Client: The target is a putative NAD(P)H nitroreductase from Reinekea: MTFIENTDFLTGLQQRVSHPRLTAPAPNSDQMASCYQAAFRAPDHGRLRPWRFVEAQGDQRQALGAVLAQAMLLAQPELTDAQVDKLVNGPLRAPLVILCYAHLTEHPKVPASEQLLATGCAVYGLSLALRALGFGSVWRTGESCYTPAVHRALGLGADDQLVGYLYVGTATTADKSVPELSQDDFVSQFSPL

The starting minibinder is: EEEDEGERAYRYALIMIIAVFLVMGELVEEYGMSPEEAFEVMRRNLRREERRLLKRYPEDSEAYRRVEEVFEIARELVEELARRFQQ

The two are predicted to dock like this:
Amino acid sequence: MTFIENTDFLTGLQQRVSHPRLTAPAPNSDQMASCYQAAFRAPDHGRLRPWRFVEAQGDQRQALGAVLAQAMLLAQPELTDAQVDKLVNGPLRAPLVILCYAHLTEHPKVPASEQLLATGCAVYGLSLALRALGFGSVWRTGESCYTPAVHRALGLGADDQLVGYLYVGTATTADKSVPELSQDDFVSQFSPL
Amino acid sequence: EEEDEGERAYRYALIMIIAVFLVMGELVEEYGMSPEEAFEVMRRNLRREERRLLKRYPEDSEAYRRVEEVFEIARELVEELARRFQQ
Repeated sequence: MTFIENTDFLTGLQQRVSHPRLTAPAPNSDQMASCYQAAFRAPDHGRLRPWRFVEAQGDQRQALGAVLAQAMLLAQPELTDAQVDKLVNGPLRAPLVILCYAHLTEHPKVPASEQLLATGCAVYGLSLALRALGFGSVWRTGESCYTPAVHRALGLGADDQLVGYLYVGTATTADKSVPELSQDDFVSQFSPL
Repeated sequence: EEEDEGERAYRYALIMIIAVFLVMGELVEEYGMSPEEAFEVMRRNLRREERRLLKRYPEDSEAYRRVEEVFEIARELVEELARRFQQ
């Protein structure tokens, strides 16, 4: 088998950064369809295709924020007004917000943890594809991802697990520098004794 | 077509009110609430949301008045529904 070298792709992976400050325009539907095709190439044991994506844009972002806030308030009645405001206004910070969740299945050989990893790979692949088309994104999580009231209010079932919210749009700042990490801190040789 | 501040305030308040009703409808059975408990939570959350949203606008503004009006309608609806459950 012959490998094809692509240093432009490698450089793109090495230079990936999140863009927390996003404005219009969001990708159009053809651009998003192209990005989802890249996301669907995630490695996926058992070909279970556990990833699910729900887009919110325009007024859907206000509705999303309202639902998140009210569901969290039912779960945690002690939330402050500032905390409620943060939940309500969170989805308004980008022109497109994508709810990312895994649809988990009981499988004799593929545990839920591997299905979650496949979903994470799909979200990561989506973020790389968006960058390749000139868009920015940031993947946010938080307590709402693990709050059953939120899952029910969003219409997610008992076997569904939020993995986060991907905020998407046009970046308003230059790419920040990539951290320099030492390979020795993270990579070692197998040493059996 | 441009939307003035009063229209935006009304729409924003309406979205919040719909979320209160939607979330309660989805969760009343999951939380095992009696109808009385559910309506009391709805009253509380509507008061809280109205207070929170009114802080955004001057008290003499059209936006403030529009928010008050839609929350008054929402409270009347909750009381109508609560009364029907008592019968």

Consultant: Every structure and change in binding here is predicted, not measured.

Client: Binder A19, in helix 1, touches target A66. R48, in helix 2, touches target L73, hydrogen-bonds to the P77 and L79 backbone, and salt-bridges D81. Which way do A19M and R48L shift affinity?

Consultant: Sharply downward, with no reliable binding pose predicted. Methionine may crowd a tight spot, and leucine cannot make arginine's polar bonds; either could be responsible.

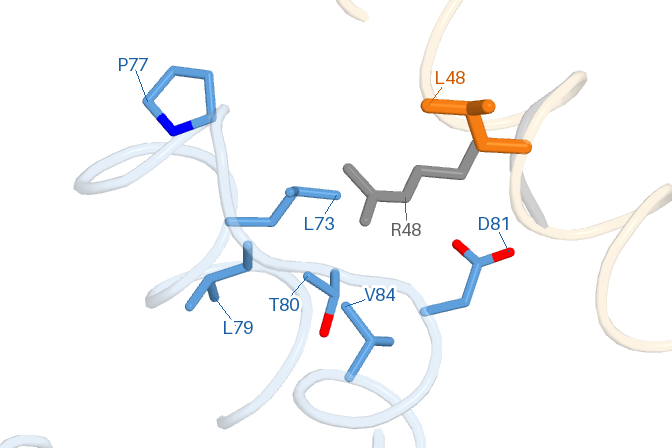
R48L laid onto the earlier pose near target L73, P77, L79 and D81, with the old side chain gray, the new orange and target residues blue. Only one of the repeated predictions is pictured each time, with dashes for its possible hydrogen bonds; the text goes by what most predictions agree on, which may be fewer bonds.

Client: In helix 2, V41 grazes target L74 and R44 grazes P77. What are V41L and R44K likely to do to binding?

Consultant: Likely diminish it. L41 stays marginal and K44 has no lasting contact. Binder I15 gains target A63, but R48 loses its bond to the P77 backbone, which may explain the decline.

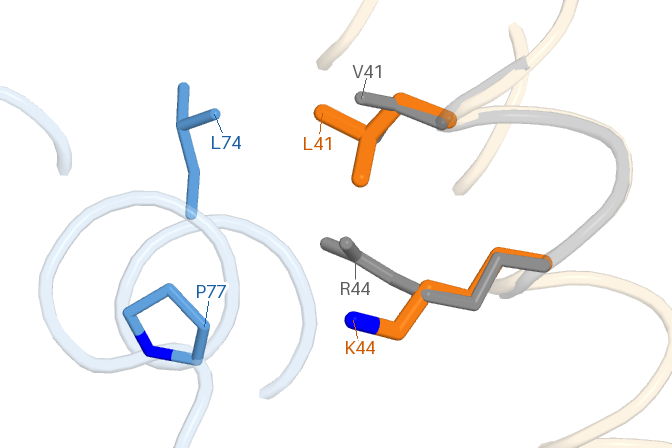
V41L and R44K beside target L74 and P77.

Client: V23, in helix 1, meets target V67, Q70, A71 and L74. R52, in helix 2, lies against target V84 and salt-bridges D85. Is the effect of V23L with R52D positive, negative or null?

Consultant: Strongly negative in the prediction, leaving no credible pose. Aspartate would put a negative charge beside target D85, and leucine may be too bulky; the mutant cannot separate these effects.

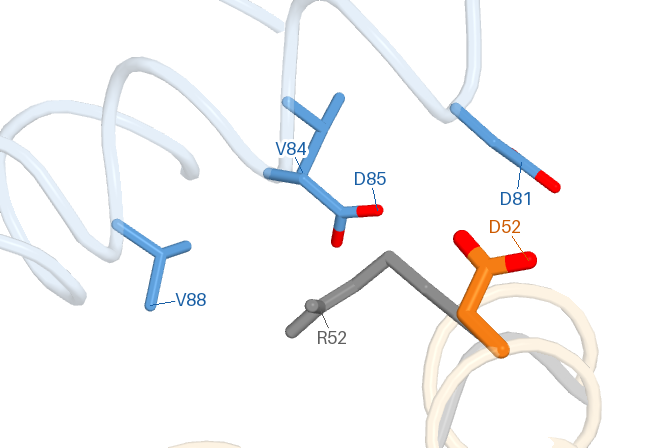
R52D laid onto the earlier pose near target D81, V84 and D85.

Client: L27, in helix 1, touches target L74, A149 and R152. What does L27E do to the strength of the complex?

Consultant: It is predicted to strengthen it, so this mutant becomes the parent sequence. E27 keeps L74 and takes over the R152 salt bridge from binder E30, while binder Y31 shifts from A149 to R152. Glutamate probably suits a spot where its stem can meet leucine and its charge arginine.

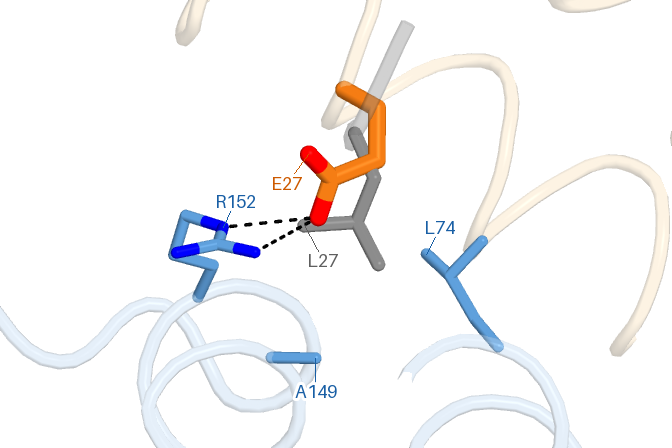
L27E with target L74, A149 and R152.

Client: V23 now rests against target Q70, and R51, in helix 2, salt-bridges target D81. Predict the direction for V23Y with R51N.

Consultant: Steeply downward; affinity likely drops, and no dependable pose emerges. The ring may not fit against the target helix, and asparagine gives up the charge pairing.

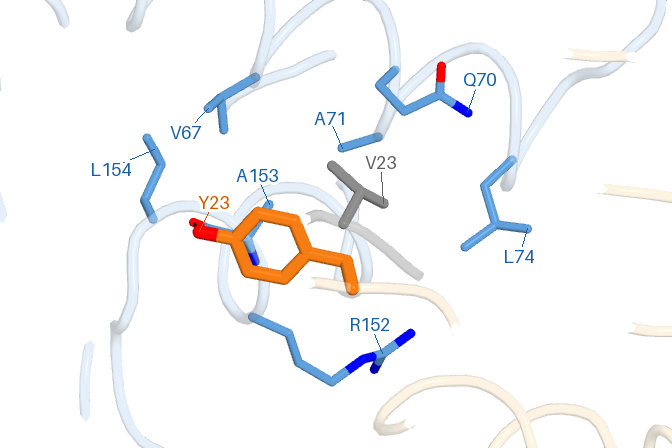
V23Y amid target V67, Q70, A71 and L74.

Client: What is V23Q alone likely to do, replacing that same valine against target Q70?

Consultant: Likely diminish binding. Q23 reaches target Q70, A71 and L74, and binder M16 gains Q70, but A19 loses target V67. Every larger residue tried at 23 accompanies a decline, suggesting limited room, though only this mutant isolates the position.

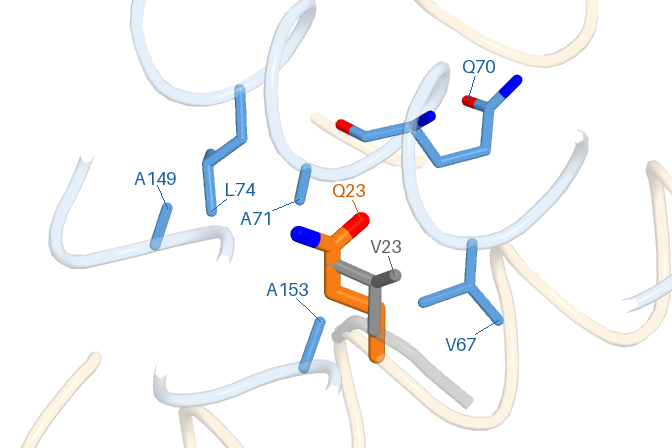
V23Q among target Q70, A71 and L74.

Client: R48 holds target L73, the P77 and L79 backbone, and D81. K55, also in helix 2, salt-bridges D81. Is R48L with K55Q positive, negative or null?

Consultant: Heavily negative for predicted affinity, with no trustworthy pose. Both substitutions remove positive charge facing D81. Both R48L mutants collapse, which implicates the arginine, although neither changes it alone.

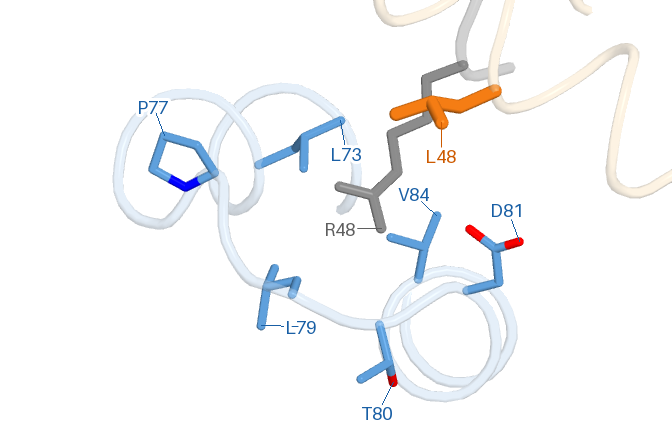
R48L laid onto the earlier pose by target L73, P77, L79 and D81.

Client: Y31, in helix 1, leans on target R152. E49, in helix 2, touches and hydrogen-bonds to target Q70. What do Y31G and E49T do to the complex?

Consultant: They are expected to strengthen it, and both enter the parent sequence. T49 keeps the hydrogen bond; G31 only brushes R152. Binder E26 and E30 now rest against R152, E27 less so, and L22 reaches target A153. Removing the ring may let helix 1 settle, but threonine could also contribute.

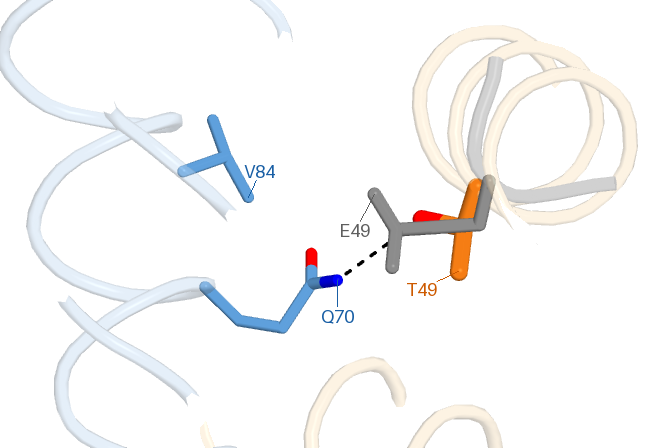
E49T near target Q70 and V84.

Client: L22, in helix 1, contacts target A153. Which way does L22F move affinity?

Consultant: Neither direction; it is likely unchanged, so leucine stays. The ring keeps A153 and adds target V67, suggesting there is room here but little reward for filling it.

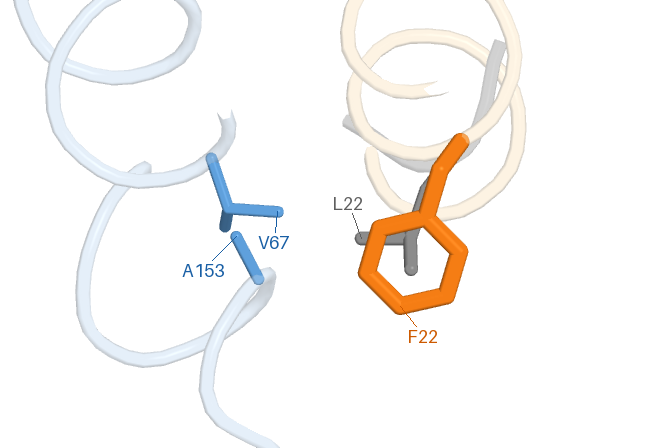
L22F beside target V67 and A153.

Client: V20, in helix 1, touches target Q70, and N45, in helix 2, touches target L73. What are V20I and N45L likely to do?

Consultant: Likely enhance binding, and both join the parent sequence. Each keeps its partner, while binder Y12 loses target Q62. Leucine plausibly matches the nonpolar L73 better than an amide does, and isoleucine may fill more space; the credit cannot be divided.

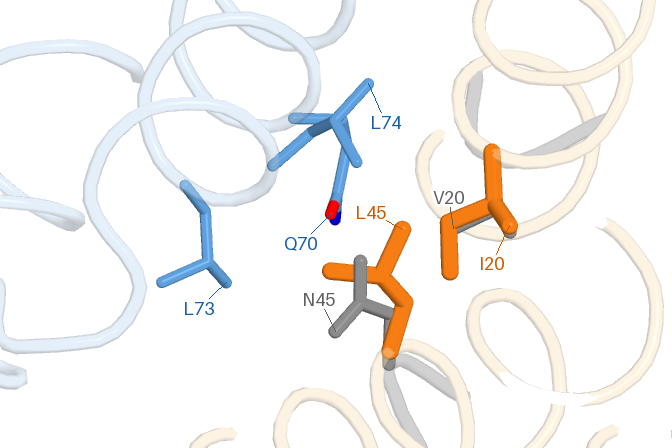
N45L and V20I with target Q70, L73 and L74.

Client: G32, in a binder loop, has no persistent target contact. Is G32A positive, negative or null?

Consultant: Predicted null, so glycine remains. The added methyl reaches target R152, probably too small a contact to matter.

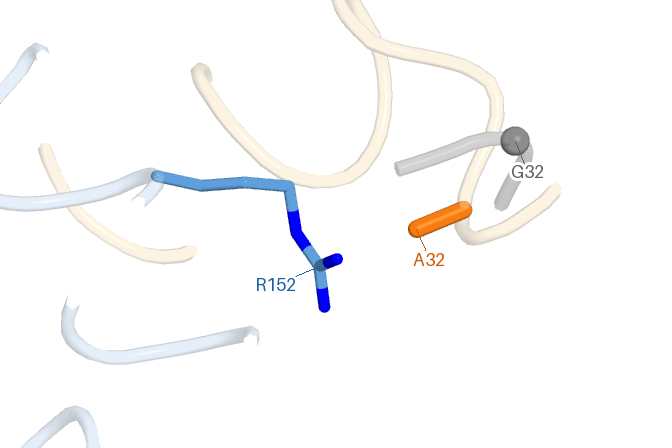
G32A next to target R152.

Client: I15, in helix 1, touches target Q62, and K55 salt-bridges target D81. What do I15E and K55R do to the complex's strength?

Consultant: Nothing notable is predicted, and neither is kept. E15 hydrogen-bonds to Q62 and touches target A63, while R55 preserves the salt bridge. The new bond may merely repay the cost of taking glutamate out of water.

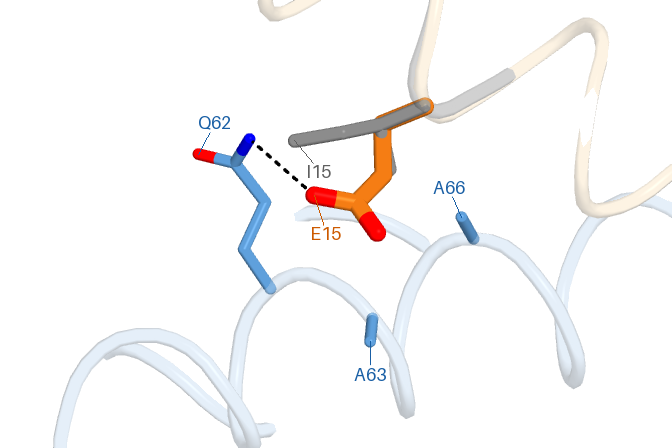
I15E near target Q62, A63 and A66.

Client: In helix 1, M16 contacts target A66 and V88, M24 contacts L74, and E26 contacts R152 and A153. Predict the direction for M16Q, M24L and E26A together.

Consultant: Upward; affinity likely rises, and all three enter the parent sequence. Q16 retains only V88, A26 only R152, and L24 has no consistent contact. Binder Y12 gains a hydrogen bond to target N89, but with so much contact lost, the interface does not readily explain the improvement.

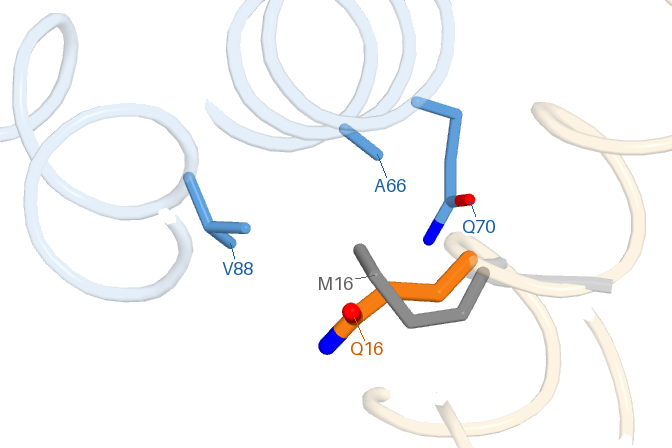
M16Q with target A66, Q70 and V88.

Client: Also in helix 1, L14 makes no regular target contact, while E30 lies against target R152. What are L14E and E30S likely to do?

Consultant: Likely nothing, so the parent sequence stands. E14 also stays clear, and S30 just skims R152. Binder E27 probably supplies the charge pairing that matters there.

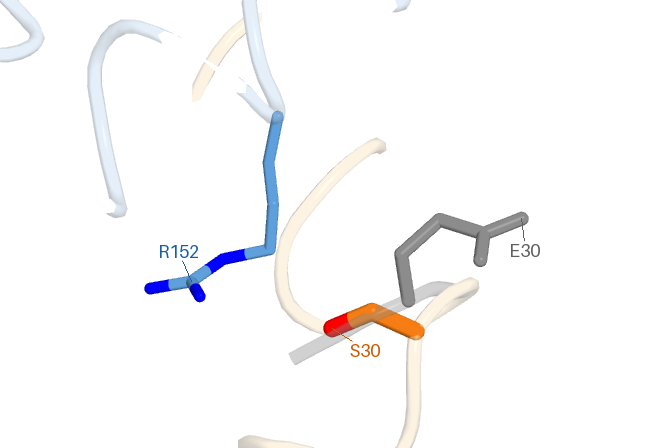
E30S beside target R152.

Client: Y12, in helix 1, touches target Q62 and V88 and hydrogen-bonds to N89. E30 meets target R152, and binder D60, in a loop, has no stable contact. Are Y12E, E30S and D60S together positive, negative or null?

Consultant: Null in the prediction, and none is retained. E12 and S60 make no sustained contact, and S30 only grazes R152. Binder Q16 trades target V88 for A66 and a hydrogen bond to Q70, while binder R56 salt-bridges target D85. These gains may offset losing the tyrosine.

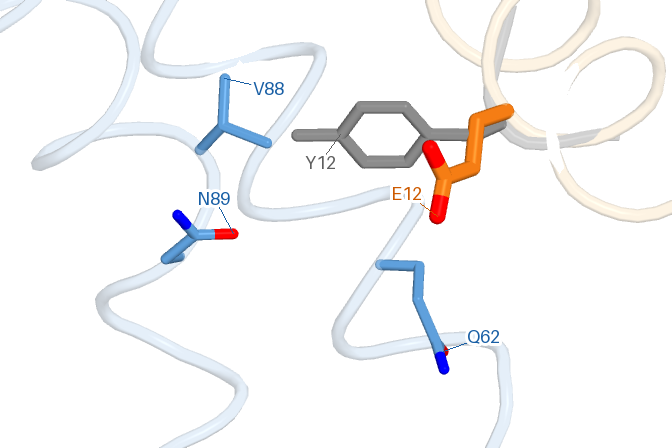
Y12E near target Q62, V88 and N89.

Client: Which design comes out best?

Consultant: The one carrying M16Q, V20I, M24L, E26A, L27E, Y31G, N45L and E49T, with a confidently modelled interface and far better predicted binding than the start: EEEDEGERAYRYALIQIIAIFLVLGAEVEEGGMSPEEAFEVMRRLLRRTERRLLKRYPEDSEAYRRVEEVFEIARELVEELARRFQQ

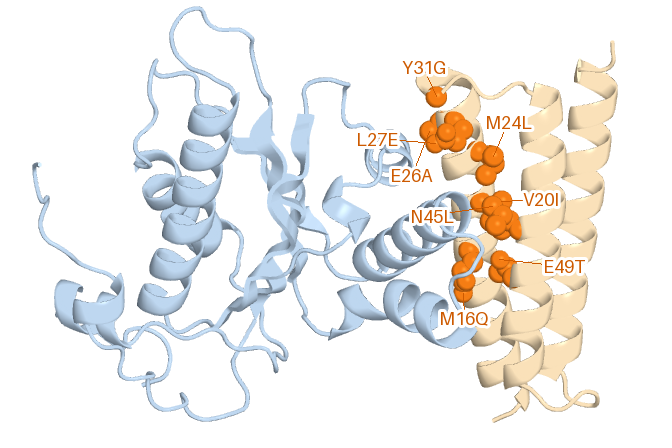
The final complex, target pale blue and binder pale orange, with side chains that differ from the start as orange spheres.

Client: What does this target want from a binder?

Consultant: The predictions favor compact nonpolar residues, binder A19, I20 and V23, along the target helix bearing A66, V67, Q70 and A71. They favor glutamate at binder 27, between target L74 and R152, the only gain isolated by a single substitution. Binder L45 against target L73 and T49 hydrogen-bonding to Q70 also belong to improved mutants, as does a small residue at 31.

Helix 2 should present positive side chains, R48, R52 and K55, to target D81 and D85, with R48 also bonding to the P77 and L79 loop backbone. Binder positions 12, 14, 15, 22, 30 and 32 appear more tolerant. The predictions argue against enlarging 23 and, on the evidence of paired substitutions, against enlarging 19 or removing the positive charges that face those target aspartates.